The target is the phage gp6-like head-tail connector protein from Eubacteriales.

Target sequence: MPSLEEIKDYLMIDFEDEATDRTLERLKRTADVYLKGMIGEDYPADDERAKQVALLVIEDLYDNRGMNDRTSTNRRKMIEDFVLQLKLELRRKKDDSSNNDSEA

Starting binder sequence: NELEGLSDEELDEAVSDFLMELAVEAVDIGDELGVEFDSNELVKMFKEIVRKDPKKPHKAFAKLLRKRVKSNQ

Computed backbone of the complex, before any changes:
């Protein structure tokens, strides 16, 4: 997961506000649940691609907090593409490890 | 049976359509109740709830989350 500082840099938030920090921490948890649901329980949360997807999800939720809009079409497509890449990468890593351990 | 009128592919699409909204709701309920739910448990619950009620999973899901908190107290 991206750190609070990474999220603030991404959103261009340069002020200190406790309510904003609490909101961003909630959005981090929301993105984690989303990525686990879309990619898998063991998704690589510290992988830079996974962190970028988390930032996109957090940005979408942050922009739409006061609106009844789900997500922008372009941002949603980027999220879906990264999710697919990470799903395939995770599957490939499991196959490589199993082949190495299960060679008999 | 693991499906009530949905194929595995249809279930995956339905979960994906609701997953963001359910994730937001789950975190909001946890914040309301002062509890941080386990993300893996939430995902399992999402999939089960969507299978049973693919049209309106939110109410059943919210009820289950609140019940889970009471059971832990």
């Amino acid at each position: 997961m991206p750190s609070l500082e990474e999220i603030k840099d991404y959103l261009m938030i340069d002020f200190e506000d406790e309510a904003t920090d609490r909101t961003l921490e909630r959005l981090k948890r929301t993105a984690d649940v989303y990525l686990k649901g879309m990619i898998g329980e063991d998704y690589p949360a510290d992988d830079e691609r996974a962190k970028q997807v988390a930032l996109l999800v957090i940005e979408d939720l942050y922009d739409n907090r006061g609106m009844n809009d789900r997500t922008s079409t372009n941002r949603r497509k980027m999220i879906e593409d990264f999710v697919l890449q990470l799903k395939l990468e995770l599957r490939r890593k499991k196959d490589d490890s199993s082949n190495n351990d299960s060679e008999a | 049976n693991e499906l009530e009128g949905l194929s595995d592919e249809e279930l995956d699409e339905a979960v994906s359509d609701f997953l963001m909204e359910l994730a937001v709701e789950a975190v909001d309920i946890g914040d309301e109740l002062g509890v941080e739910f386990d993300s893996n448990e939430l995902v399992k619950m999402f999939k089960e709830i969507v299978r049973k009620d693919p049209k309106k999973p939110h109410k059943a899901f919210a009820k289950l989350l609140r019940k889970r908190v009471k059971s832990n107290q």

All structures and binding outcomes here are computed predictions, and none comes from an assay.

Do the binder changes Met20→Arg and Phe46→Leu reduce affinity for the target? Yes, they reduce predicted affinity. Met20 lies against the target's Tyr34, Val57 and Leu61, and Phe46 against its Val33. The variant finds no reliable placement. A charge in that greasy pocket may be costly, though either change could be responsible.

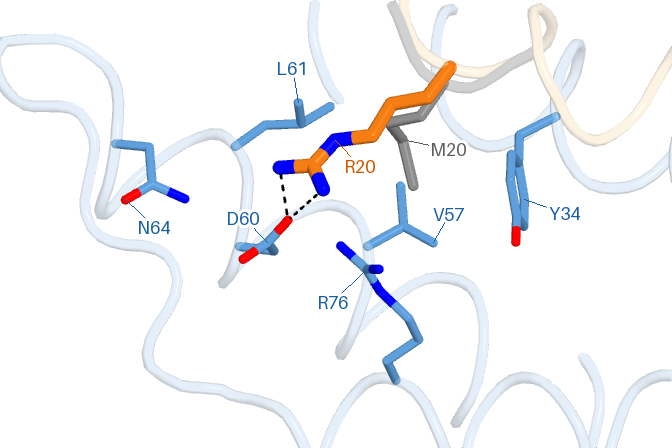
Met20→Arg near target Tyr34, Val57 and Leu61, with the old side chain gray, the new one orange and target residues blue. Only one of the repeated predictions is pictured each time, with dashes for its possible hydrogen bonds; the text follows the consensus of the predictions, so the two can differ.

Which way does binding move with Asp17→Lys, Leu19→Met, Glu21→Asp and Ser39→Val? Upward: predicted binding improves, and this becomes the current lead. Asp21 gains a salt bridge to target Arg76, Lys17 grazes target Glu80, and Met19 keeps leucine's contacts with target Tyr34, Gly37 and Met38. Val39 trades serine's hydrogen bond to target Asp32 for contact with Val33, while binder Leu42, Val43 and Phe46 loosen their hold. No single change can claim the gain.

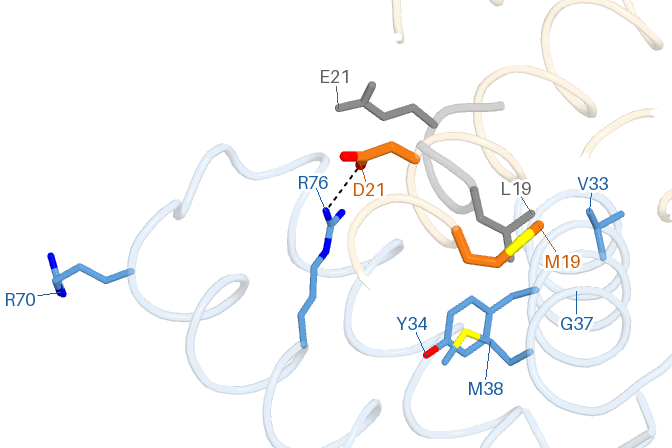
Leu19→Met and Glu21→Asp, with target Tyr34, Gly37, Met38 and Arg76.

Ala23→Tyr and Val24→Leu: good idea or bad for binding? Bad idea; predicted binding drops sharply. In the binder's first helix, Ala23 sits against target Val33 and Tyr34, and Val24 against Thr30 and Leu61. Larger side chains probably crowd this close fit, and no dependable complex emerges.

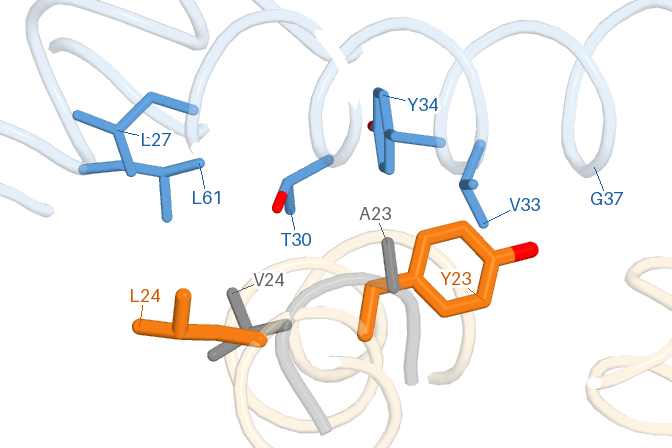
Ala23→Tyr and Val24→Leu, with target Thr30, Val33, Tyr34 and Leu61.

Do Ser16→Glu, Met19→Ile, Asp21→Pro and Val39→Ile weaken binding? Yes, the predicted loss is large, and the binder's placement becomes uncertain. Ser16 and Met19 normally cover target Met38, and Val39 meets Val33 and Lys36. Proline cannot keep the bridge to target Arg76 and may distort the first helix.

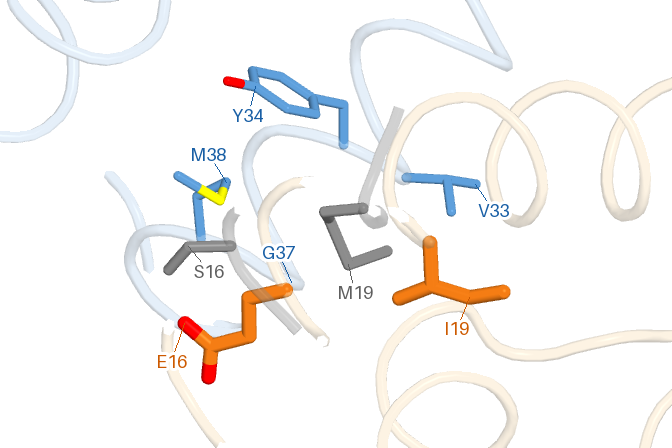
Met19→Ile and Ser16→Glu, laid onto the earlier pose, with target Tyr34, Gly37 and Met38.

Where does binding go with Met20→Tyr, Ala23→Val, Val24→His and Asp28→Gln? Downward, and steeply, in the prediction. The binder shifts: Tyr20 and His24 hydrogen-bond to target Asp60, but position 20 leaves Tyr34, Val57 and Leu61. Val23 swaps target Val33 for Thr30, and Gln28 gives up the salt bridge to Arg26. The new polar bonds apparently cannot repay the lost fit.

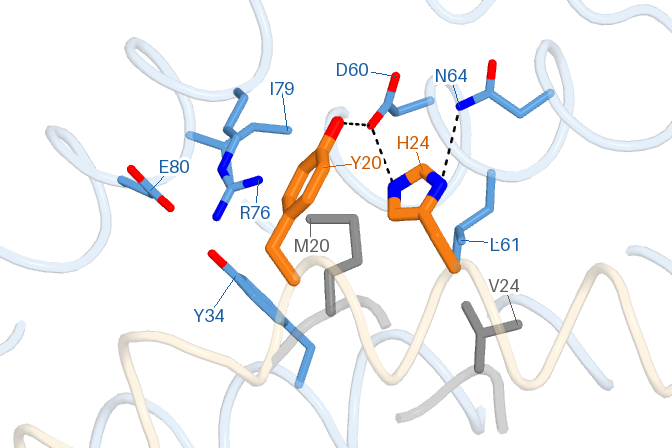
Met20→Tyr and Val24→His, with target Tyr34, Asp60, Leu61 and Asn64.

Is Ala23→Arg with Val39→Asn a good move? A bad one; modelled binding falls heavily, leaving no trustworthy pose. Both original residues touch target Val33, so the pair brings polar groups to a nonpolar spot, and arginine is probably too long for alanine's space.

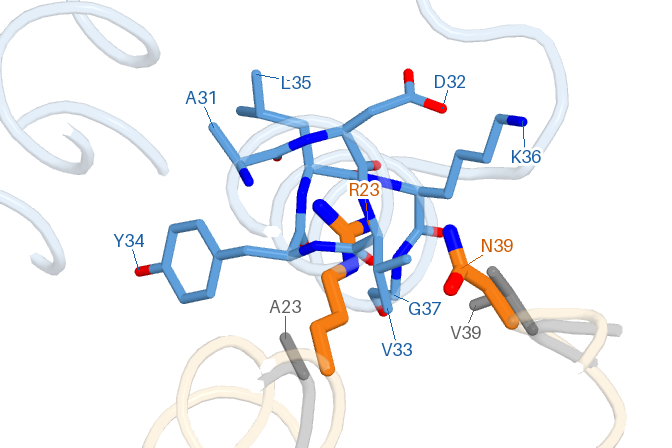
Ala23→Arg and Val39→Asn, laid onto the earlier pose, with target Val33, Tyr34 and Lys36.

Do Asp31→Glu and Val39→Arg lower affinity? No, predicted affinity stays about level, and the current lead stands. Glu31 preserves the salt bridge to target Arg29. Arg39 still meets target Val33 and Lys36 and pairs with Asp32, but approaches the like-charged Arg29. Elsewhere, binder Asp12 gains a bridge to target Lys87 while Asp21 loses its own to Arg76, so gains and losses may cancel.

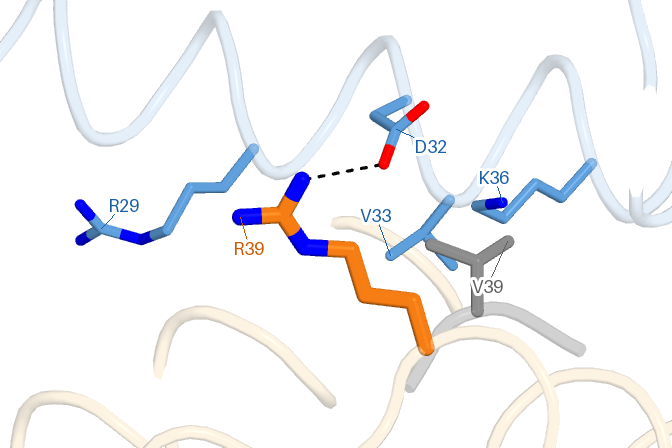
Val39→Arg, with the old binder laid onto the new pose, beside target Arg29, Asp32, Val33 and Lys36.

In which direction do Met20→Phe, Asp28→Ser, Asp31→Glu and Asn40→Asp push binding? Neither way appreciably, by prediction, so they are not kept. Phe20 holds target Tyr34 and Val57 and trades Leu61 and Arg76 for Ile79, suggesting the pocket accepts a nonpolar ring. Glu31 retains target Arg29, Ser28 drops the bridge to Arg26, and Asp40 replaces a hydrogen bond to target Glu41 with a meeting of like charges.

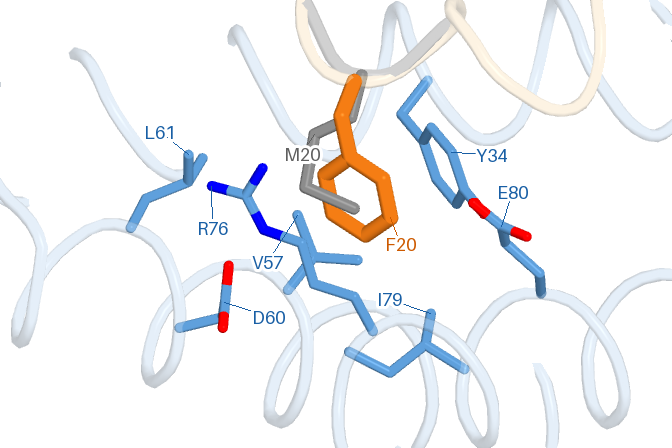
Met20→Phe, with target Tyr34, Val57, Leu61 and Ile79.

Are Asn40→Lys and Glu48→Lys good or bad for binding? Neither, really. Predicted binding holds steady, and the current lead stays. Lys40 rests against target Glu41 where asparagine made a hydrogen bond, but forms no salt bridge. Binder position 48 has no lasting target contact either way.

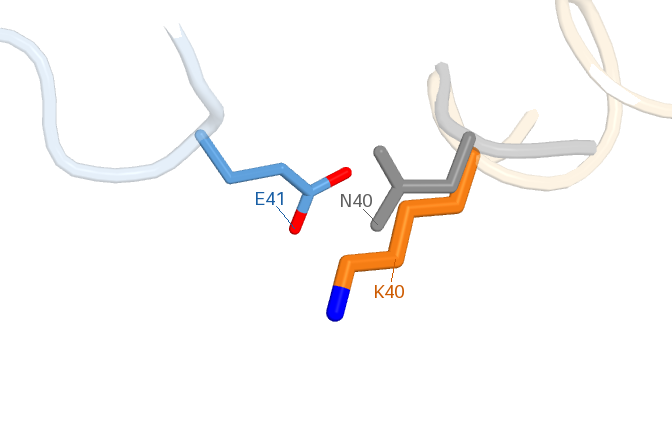
Asn40→Lys, with target Glu41.

Do Lys17→Glu, Asp21→Gly, Ala23→Glu and Asp28→Phe cost affinity? Yes, a great deal of predicted affinity, and the binder finds no settled position. They remove the acids that pair with target Arg76 and Arg26, and bring negative charge to sites beside its Glu80 and Val33. Glycine may also weaken the helix.

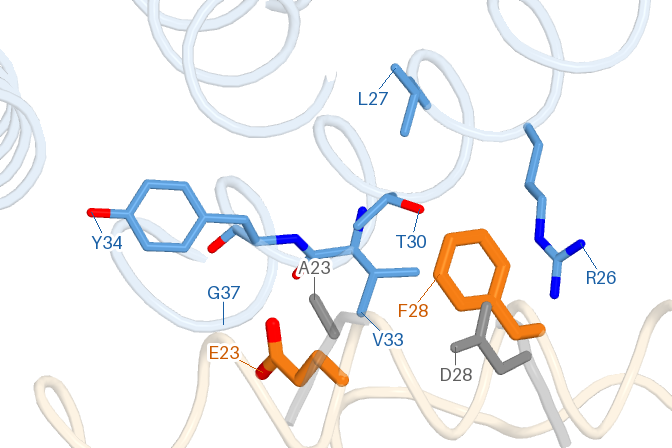
Asp28→Phe and Ala23→Glu, laid onto the earlier pose, with target Arg26, Val33 and Tyr34.

What direction does binding take with Met20→Ile, Asp38→Leu, Val39→Ile and Leu42→Ala? Downward: computed binding deteriorates badly, with no reliable complex. Removing the binder's loop charge near target Glu41 does not rescue it. Isoleucine branches near the backbone and may reach the pocket less well than Met20, while the changes at 39 and 42 both border target Val33.

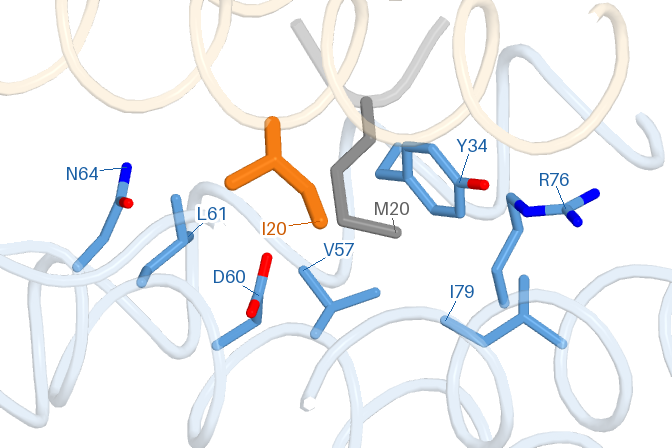
Met20→Ile, with target Tyr34, Val57 and Leu61.

Would Ser16→Val, Met19→Val, Met20→Val and Val39→Trp be a good idea? No, predicted binding plunges and the pose becomes doubtful. Valines probably fall short of the surface around target Tyr34 and Met38 that the methionines cover, and they favor helices less. Tryptophan also adds bulk beside target Val33 and Lys36.

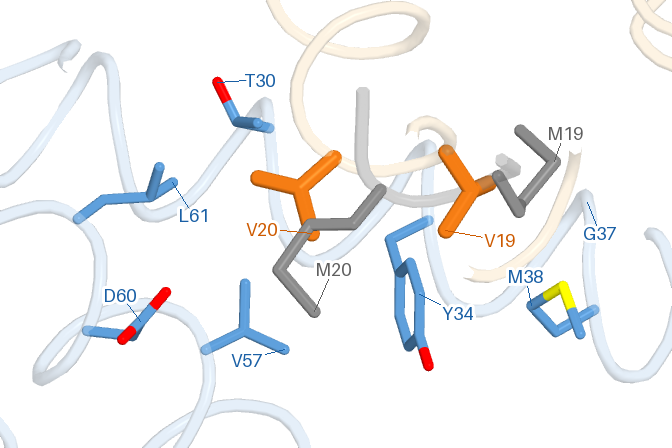
Met20→Val and Met19→Val, with target Tyr34, Met38, Val57 and Leu61.

Do Asp21→Ala, Asp31→Glu, Asp38→Ile and Val39→Leu reduce affinity? Yes, predicted affinity falls far, without a credible pose. Glu31 was tolerated earlier, which points toward the others. Ala21 cannot pair with target Arg76, Ile38 makes the binder's loop greasier, and Leu39 needs more room beside target Val33, but the cause remains unresolved.

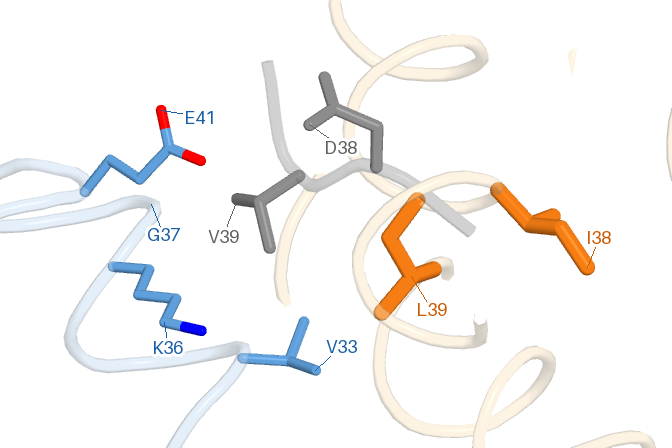
Val39→Leu and Asp38→Ile, laid onto the earlier pose, with target Val33, Lys36 and Glu41.

How does binding respond to the binder's Glu41→Asp and Val43→Lys? It moves upward in the prediction, making this the current lead. In the second helix, Val43 only brushes target Gly37, whereas Lys43 hydrogen-bonds to its backbone. That plausibly explains the gain, since position 41 stays clear of the target, though neither change is tried alone.

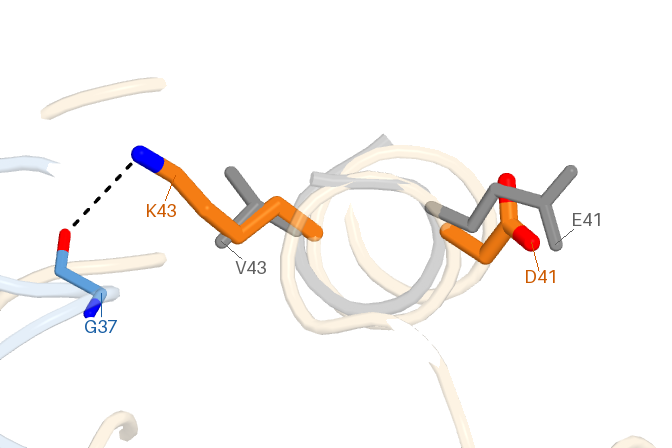
Val43→Lys and Glu41→Asp, with target Gly37.

Asn1→Ser, Ser16→Arg, Met45→Leu and Lys56→His: good or bad for binding? Good; predicted affinity rises, and all are carried forward. Arg16 keeps serine's contact with target Met38 and extends to Leu84, probably using its long hydrocarbon stem. The other changed residues make no sustained target contact, although they could help indirectly.

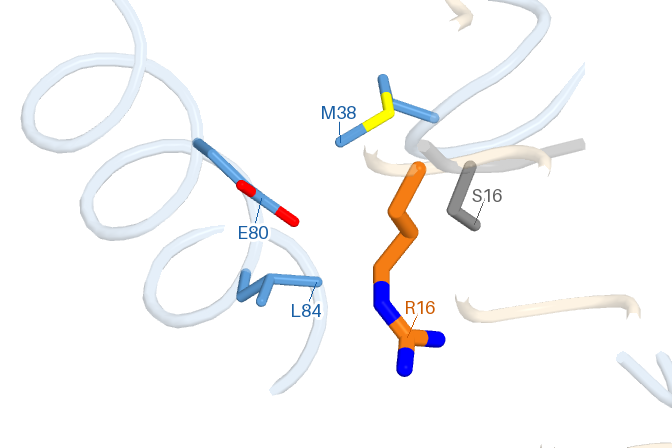
Ser16→Arg, with target Met38, Glu80 and Leu84.

Do Asp12→Leu, Met20→Trp, Asp28→Trp and Lys43→His weaken binding? Yes, predicted binding is far weaker. Trp20 keeps methionine's partners and adds target Asp60, but binder Val24 loses target Leu61, perhaps through crowding. Trp28 leans on target Arg26, whose salt bridge passes to binder Asp31. His43 bonds to the backbone of target Val33 instead of Gly37, and position 12 stays out of contact. These contacts do not fully explain so large a loss.

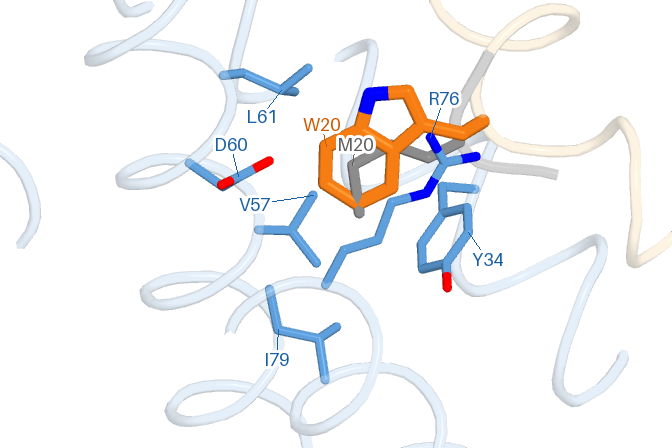
Met20→Trp, with target Tyr34, Val57, Asp60 and Leu61.

Which way do Met20→His, Ala23→Trp, Val39→Gln and Asn40→Ala take binding? Downward: predicted binding deteriorates severely, and no convincing pose remains. Histidine brings polarity to methionine's pocket, and tryptophan likely overfills the space against target Val33 and Tyr34. The other changes affect the contact with target Val33 and Lys36 and a faint one with its Glu41.

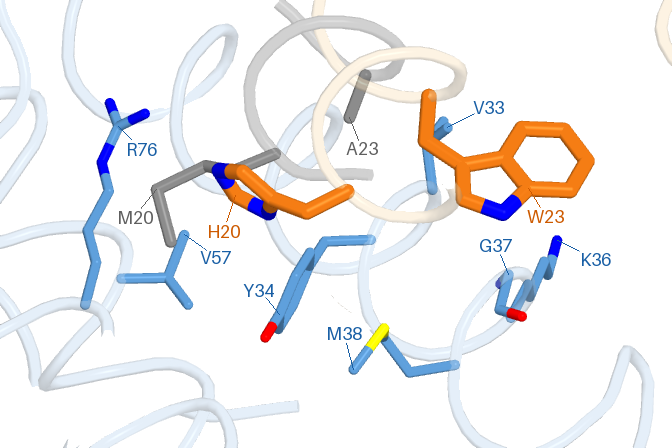
Met20→His and Ala23→Trp, laid onto the earlier pose, with target Val33, Tyr34 and Val57.

The best design combines the changes from rounds 2, 14 and 15. It has a confidently modelled interface and is predicted to bind far better than the start.

Final binder sequence: SELEGLSDEELDEAVRKFMMDLAVEAVDIGDELGVEFDVNDLKKLFKEIVRKDPKHPHKAFAKLLRKRVKSNQ

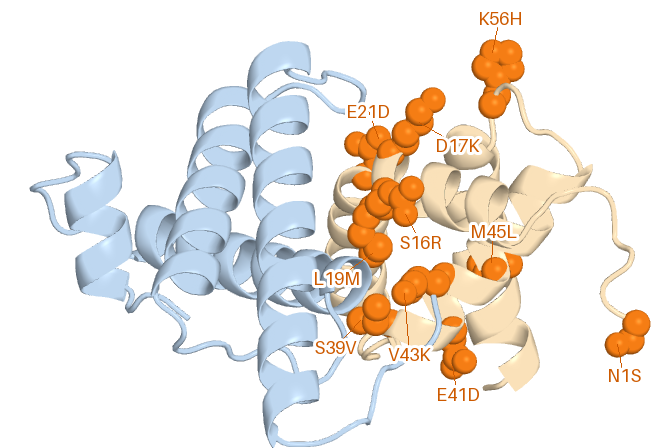
The final complex, with the target pale blue, the binder pale orange and side chains that differ from the start as orange spheres.

So what does this target want from a binder? The predictions favor a closely fitting, nonpolar face on the first helix: Met19 over target Tyr34, Gly37 and Met38, Met20 in the pocket of Tyr34, Val57, Leu61 and Ile79, and compact Ala23, Val24 and Val27 along the stretch from Arg26 to Tyr34. Around that core, they favor acids at binder positions 21, 28 and 31 facing target Arg76, Arg26 and Arg29, though not every bridge appears essential. Long side chains suit the edges, with Arg16 reaching target Leu84 and Lys43 bonding to the backbone of Gly37. Binder position 39 accommodates valine or arginine.

The predictions argue against enlarging Ala23 or Val24, and against putting valine or isoleucine at 19 or 20. At 20, polar side chains and tryptophan also fare poorly, and only phenylalanine stands in for methionine without a predicted loss. Because every round combines changes, these single-position preferences remain inferences.